User: The target is glutathione-specific gamma-glutamylcyclotransferase: MDEFWVFGYGSLMWRPGFDFIDASHARLFGYHRALCVKSHVHRGTPERPGLVLGLDRGGSCRGIAFSVAGEKTDQVLDYLRSRELVTHVYKERRVPIELRSGRRVHAVAYVVDRAHVQYAGDLSSGEAASIVRGAVGQSGPNEDYVINTVNHLRQMQISDHWLEQVARQIADPEGGMGGSDDGAGAPDVSSR
The starting design is a 64-residue minibinder: DKELRELMIEAYMINIEDIFRELGLKMKAAKGDGKEQEKIFKDFVKELIEFTQDFLKDFMEVAQ

Folding the sequences together gives this model.
């Protein structure tokens, strides 16, 4: 029986939307969480895009891994692909992760395609905060997306210094200069 | 930890494959435009070097 794991770094962590056997804190290697994806519908418009999370290459990312029953694998993959591969700014990958237990497995994750037009680049926290401030889409203000994401990460005991710095700089644009960017991780596209 | 280093190398290789695949796609899209192809290749070399340097920094910290 093939073991099947899914790695969440954004809304998937608190709203997986599929049945799973178990969940664990996990470290995904090779990608970090960042506001690196332009949002043209949910958190911005084509004329004034916002930013949403993605997994960008480099570093590592702390998140939640979900184990899925083998008989539900196809159903869960179909669901994830319909949720994540809308614009193809993300790619499906199997990536090594380490579970809280120390066990090492491969998980499906949706990582950024840097060649896609929605890739926003390797932004500093100040640059990201500037874009997020004032962007509004069908799901509401981009600021709310960022703040809600930070709050969920804290509730799940996951530190994301870079994203917290973005949130601080949204609230105080003059005060948040030049913090260290330690590769905090990457978001999902439209977690609503 | 030997197993942690192996995971890091595996993740590095996954990203390297994507960097090379992206190069191939961009070169095909720029077919017939030598100036654009030169720019694409220069950007690729810069990215490969920077990504590898960042990886080595993390890898050496784990290796002690």
């Amino acid at each position: 029986m093939d073991e099947f794991w899914v790695f969440g770094y954004g809304s998937l962590m608190w709203r997986p939307g599929f049945d799973f056997i178990d969940a664990s804190h996990a470290r995904l290697f090779g990608y970090h969480r960042a506001l690196c994806v332009k949002s043209h519908v949910h958190r911005g418009t084509p004329e004034r895009p916002g930013l949403v999370l993605g997994l960008d290459r480099g570093g590592s990312c702390r998140g939640i891994a979900f184990s899925v029953a083998g008989e539900k694998t196809d159903q869960v993959l179909d669901y994830l692909r319909s949720r994540e591969l809308v614009t193809h700014v993300y790619k499906e990958r199997r990536v090594p992760i380490e579970l809280r237990s120390g066990r090492r497995v491969h998980a499906v994750a949706y990582v950024v395609d840097r060649a896609h037009v929605q890739y926003a680049g390797d932004l500093s926290s100040g640059e990201a905060a500037s874009i997020v401030r004032g962007a509004v889409g069908q799901s509401g203000p981009n600021e709310d997306y960022v703040i809600n994401t930070v709050n969920h990460l804290r509730q799940m005991q996951i530190s994301d210094h870079w994203l917290e710095q973005v949130a601080r700089q949204i609230a105080d644009p003059e005060g948040g200069m030049g913090g260290s960017d330690d590769g905090a991780g990457a978001p999902d596209v439209s977690s609503r | 930890d030997k197993e942690l280093r192996e995971l890091m190398i595996e993740a590095y290789m996954i990203n390297i494959e994507d960097i090379f695949r992206e190069l191939g796609l961009k070169m095909k899209a720029a077919k017939g435009d030598g100036k654009e192809q030169e720019k694409i290749f220069k950007d690729f070399v810069k990215e490969l070097i920077e990504f590898t340097q960042d990886f080595l920094k993390d890898f050496m910290e784990v290796a002690q």
Where does it sit?

Expert: Two binder helices lie against the target's strands. On helix 1, L4, L7 and A11 cover a hydrophobic patch around target F29 and P96. Acidic side chains from both helices pair with target R57, K91, R93, R104 and R114. All structures and binding outcomes here are computed, with nothing measured experimentally.

User: What does L4I do?

Expert: This mutant scores above the start and becomes the template, the design that further changes build on. Both side chains rest on target F29, and binder D1 loses its salt bridge to target R104, so the contacts don't explain the gain.

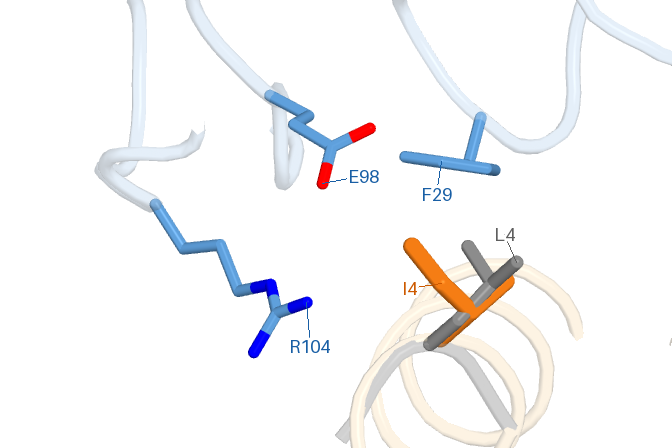
L4I near target F29 and R104, with the old side chain gray, the new one orange and target residues blue. Each close-up shows one of several predicted models, with close polar atoms joined by dashes; the description keeps to bonds found in a majority of the models.

User: And E10W+D18E+R21Q?

Expert: It is expected to be a far weaker binder. W10 still touches target H106 but gives up the hydrogen bond to it and the contact with P96. E18 keeps its salt bridges and reaches target Y31, while Q21 removes a positive charge near target K91 and R93. Those two look harmless, so suspicion falls on W10.

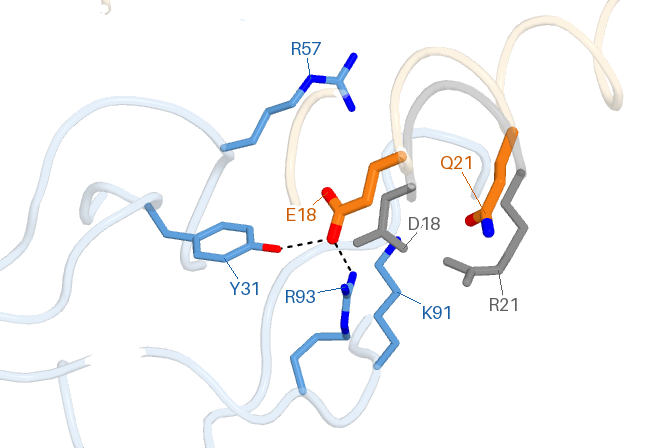
D18E and R21Q beside target Y31, K91 and R93.

User: What about G24R+F51N?

Expert: That scores far below the template. Position 24 makes no lasting target contact either way. On helix 2, F51 lies against target R57, which the small, polar asparagine only grazes, so lost packing may be the cost.

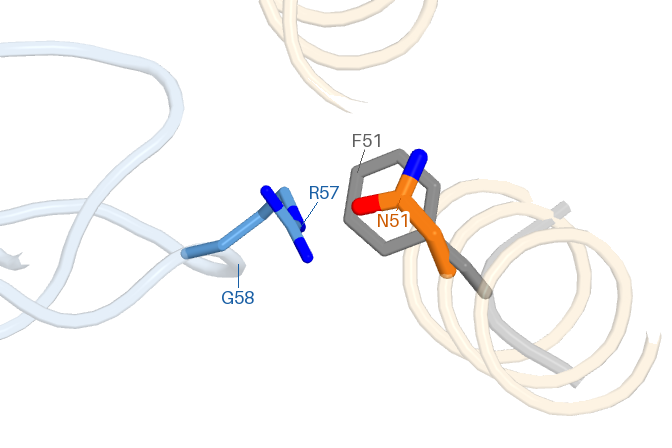
F51N beside target R57 and G58.

User: E3K+M8Q+E22S?

Expert: A much weaker binder is expected, with no reliable placement on the target. In the template, E3 and E22 pair with target R104 and R57, and M8 touches target F29. Removing two acids from a basic site plausibly hurts.

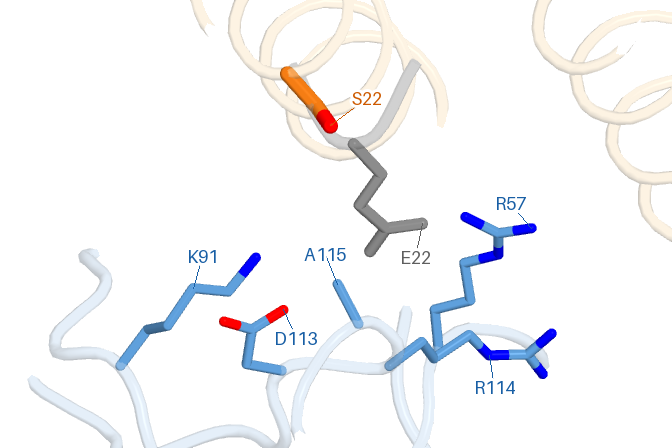
E22S near target R57, D113 and R114.

User: How does L7P+E10H+I19V fare?

Expert: It scores far below the template. P7 and V19 keep their predecessors' partners, while H10 holds on to target H106 but leaves P96. Proline lacks a backbone amide hydrogen and may destabilize helix 1, though it isn't tested alone.

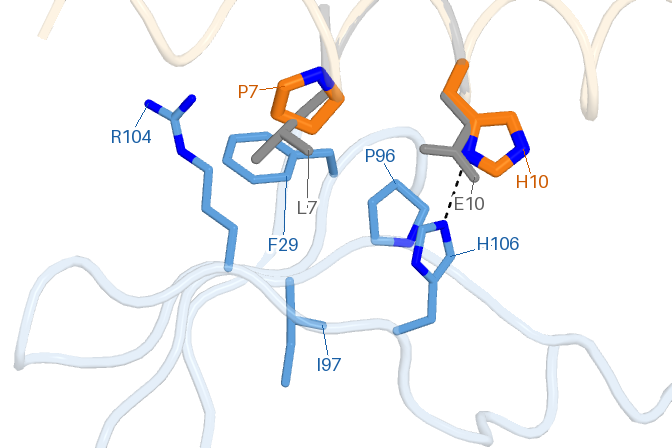
L7P and E10H against target F29, P96 and H106.

User: And D18N+E22R+F51V?

Expert: This one is expected to be far weaker, and its position is uncertain. It removes the acids that pair with target K91, R93 and R57, and shrinks a side chain lying on R57. Binder R22 may also repel that arginine.

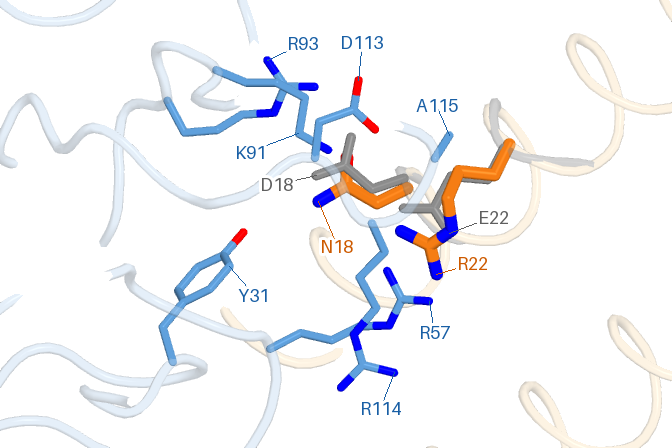
E22R and D18N laid onto the template's pose, near target R57, K91 and R93.

User: What happens with M8L+I19A+E22N?

Expert: The mutant scores far below the template and finds no convincing fit. Binder M8 normally contacts target F29, while I19 and E22 hold target R57 through packing and charge. Weakening both holds on R57 is a possible cause.

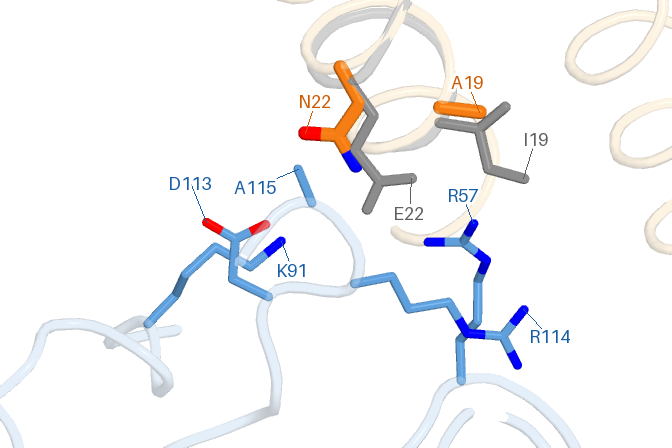
E22N and I19A laid onto the template's pose, near target R57 and R114.

User: E10N+I14F+F51R?

Expert: It is expected to be a much weaker binder, and its contacts can't be assigned with confidence. N10 may fall short of target H106, which E10 hydrogen-bonds. F14 adds bulk where isoleucine skims the target's strands, and R51 puts a positive charge where phenylalanine meets target R57. Any of these could contribute.

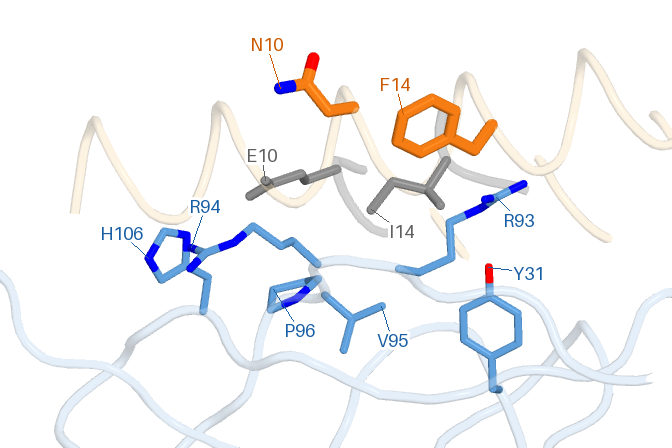
I14F and E10N near target Y31, R93, P96 and H106.

User: What about D18Y alone?

Expert: It scores far below the template. Aspartate forms salt bridges with target K91 and R93, whereas tyrosine leans on R93 and hydrogen-bonds to the R94 backbone. The binder shifts, and its E6 replaces E3 in pairing with target R104. The new contacts apparently fail to repay the lost ones.

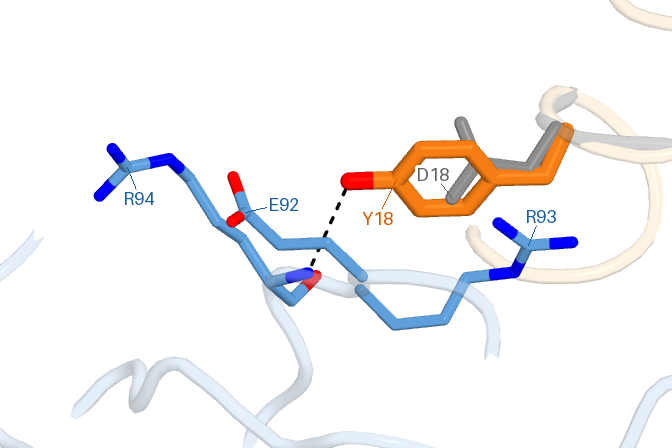
D18Y near target E92, R93 and R94, with the old binder laid onto the new pose.

User: And I4F+N15Q+F51V?

Expert: This is expected to be a stronger binder, and it becomes the template. Where I4 touches only target F29, F4 also reaches P96, I97, R104 and V105. Q15 keeps the hydrogen bond to the target's G30 backbone but loses the one to Y31, and V51 still meets target R57. The binder shifts, so E10 pairs with target R94 and E3 lets go of target R104. The ring's broader packing is a likely benefit, but the changes aren't separated.

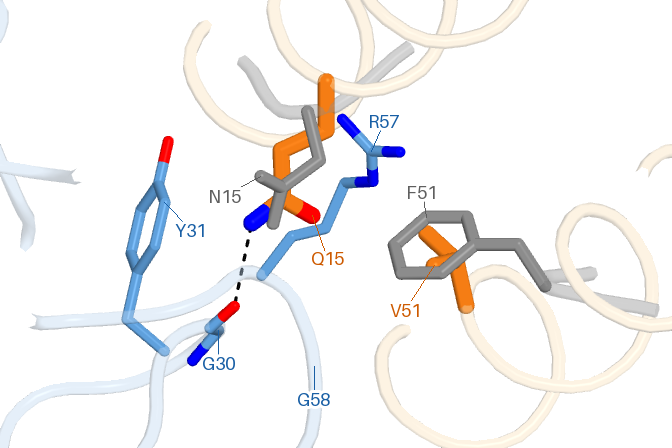
N15Q and F51V beside target G30, Y31 and R57.

User: L7F+M8Y+Q15Y?

Expert: That falls far below the new template, with no dependable pose. Binder L7 and M8 already sit against target P96, and Q15 bonds to target G30. Three aromatic rings may overcrowd this face.

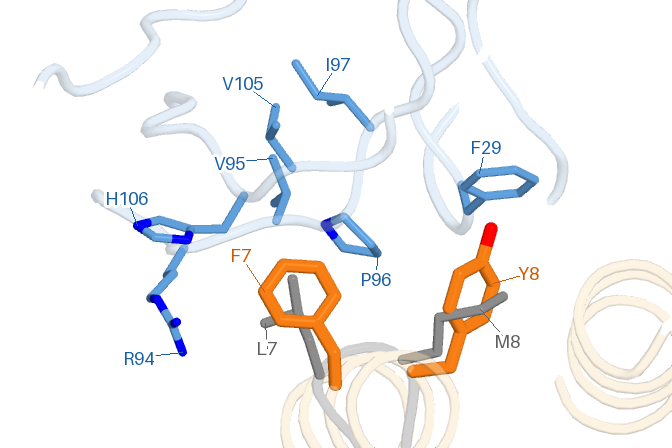
L7F and M8Y laid onto the template's pose, near target F29, P96 and H106.

User: What does I19M do?

Expert: It scores about level with the template, which keeps I19. Either side chain lies against target R57, suggesting that both supply enough nonpolar surface.

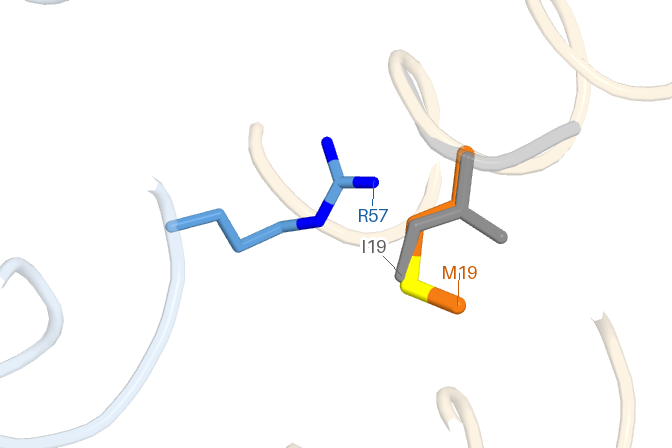
I19M beside target R57.

User: How about F4A+E22Y+E47Y?

Expert: A far weaker binder is expected, without a clear docking position. Alanine removes the ring covering the target's F29 patch, and the tyrosines replace acids that pair with target R57 and, for E47, R114. Both packing and charge attraction probably suffer.

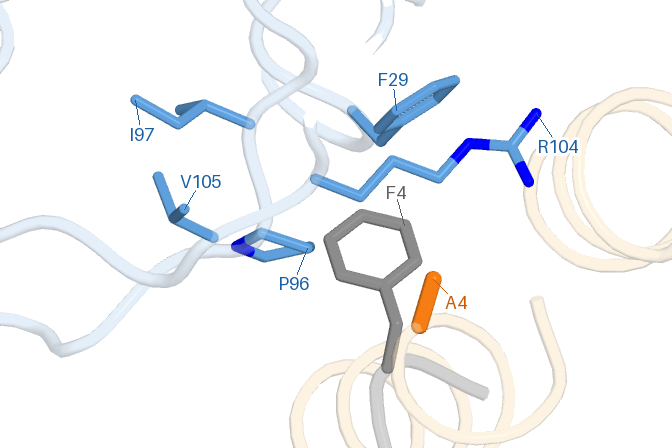
F4A laid onto the template's pose, near target F29, P96 and V105.

User: And F4V+V51Y?

Expert: It scores far below the template and can't be placed reliably. Valine probably cannot span the patch that F4 covers. Position 51, beside target R57, accommodates a ring in earlier templates, which points toward F4V without proving it.

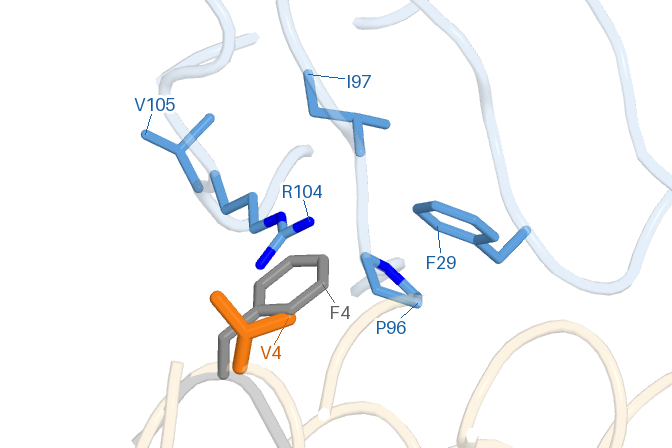
F4V laid onto the template's pose, near target F29, I97 and R104.

User: R5L+I14V?

Expert: This mutant scores above the template and replaces it. Position 5 has no consistent target contact before or after, and V14 touches target R93 just as I14 does. The contacts leave the gain unexplained.

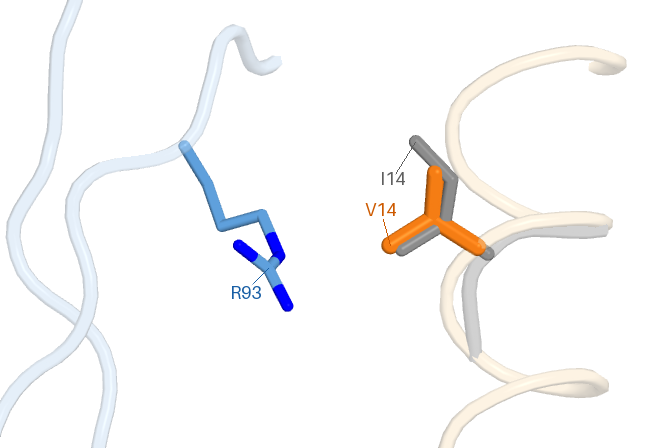
I14V beside target R93.

User: What about A11I+E22D+E50K?

Expert: It is expected to be a stronger binder, and all three changes are kept. A11 touches only target P96, while I11 adds Y31 and V95. D22 preserves the salt bridge to target R57 and no longer sits near the like-charged D113 or against R114. Position 50 stays off the interface, and binder D18 loses its pairing with target K91. Fuller packing and less repulsion could both help.

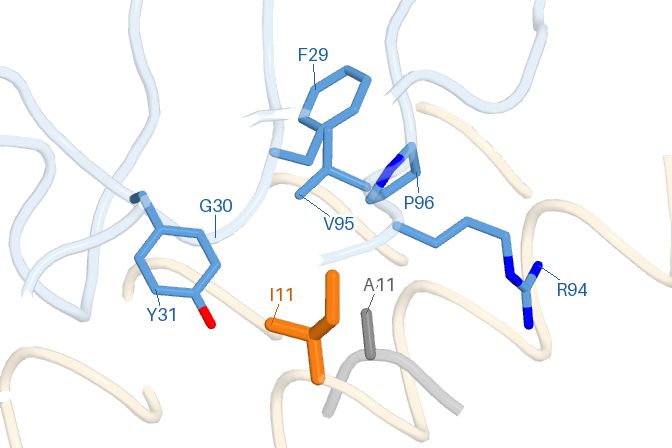
A11I among target Y31, V95 and P96.

User: Which design is best overall?

Expert: That latest template, which is expected to be a far stronger binder than the start and has a confidently predicted interface. It carries L4F+R5L+A11I+I14V+N15Q+E22D+E50K+F51V.

Its sequence is: DKEFLELMIEIYMVQIEDIFRDLGLKMKAAKGDGKEQEKIFKDFVKELIKVTQDFLKDFMEVAQ

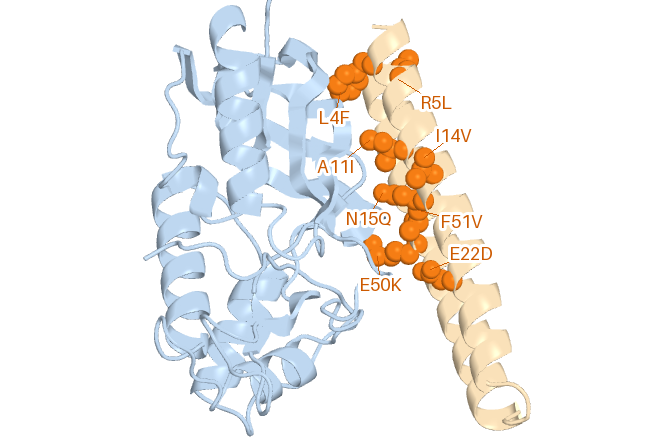
The final complex, with the target pale blue, the binder pale orange and side chains that differ from the start as orange spheres.

User: So what does this target want from a binder?

Expert: The predictions favor a hydrophobic helix face over target F29, Y31, V95 and P96, with phenylalanine at binder position 4 and medium-sized nonpolar side chains at 7, 8 and 11. An amide at 15 bonds to the target's backbone, and isoleucine or methionine at 19 lies against target R57.

Around that core they favor acids: E10 for target R94, D22 and E47 for target R57, and D58 and E61 for target R27.

They disfavor tyrosine at 18. Judging only from combined changes, they also argue against shrinking F4, putting proline in helix 1, crowding 7, 8 and 15 with rings, or giving up the negative charge at 22.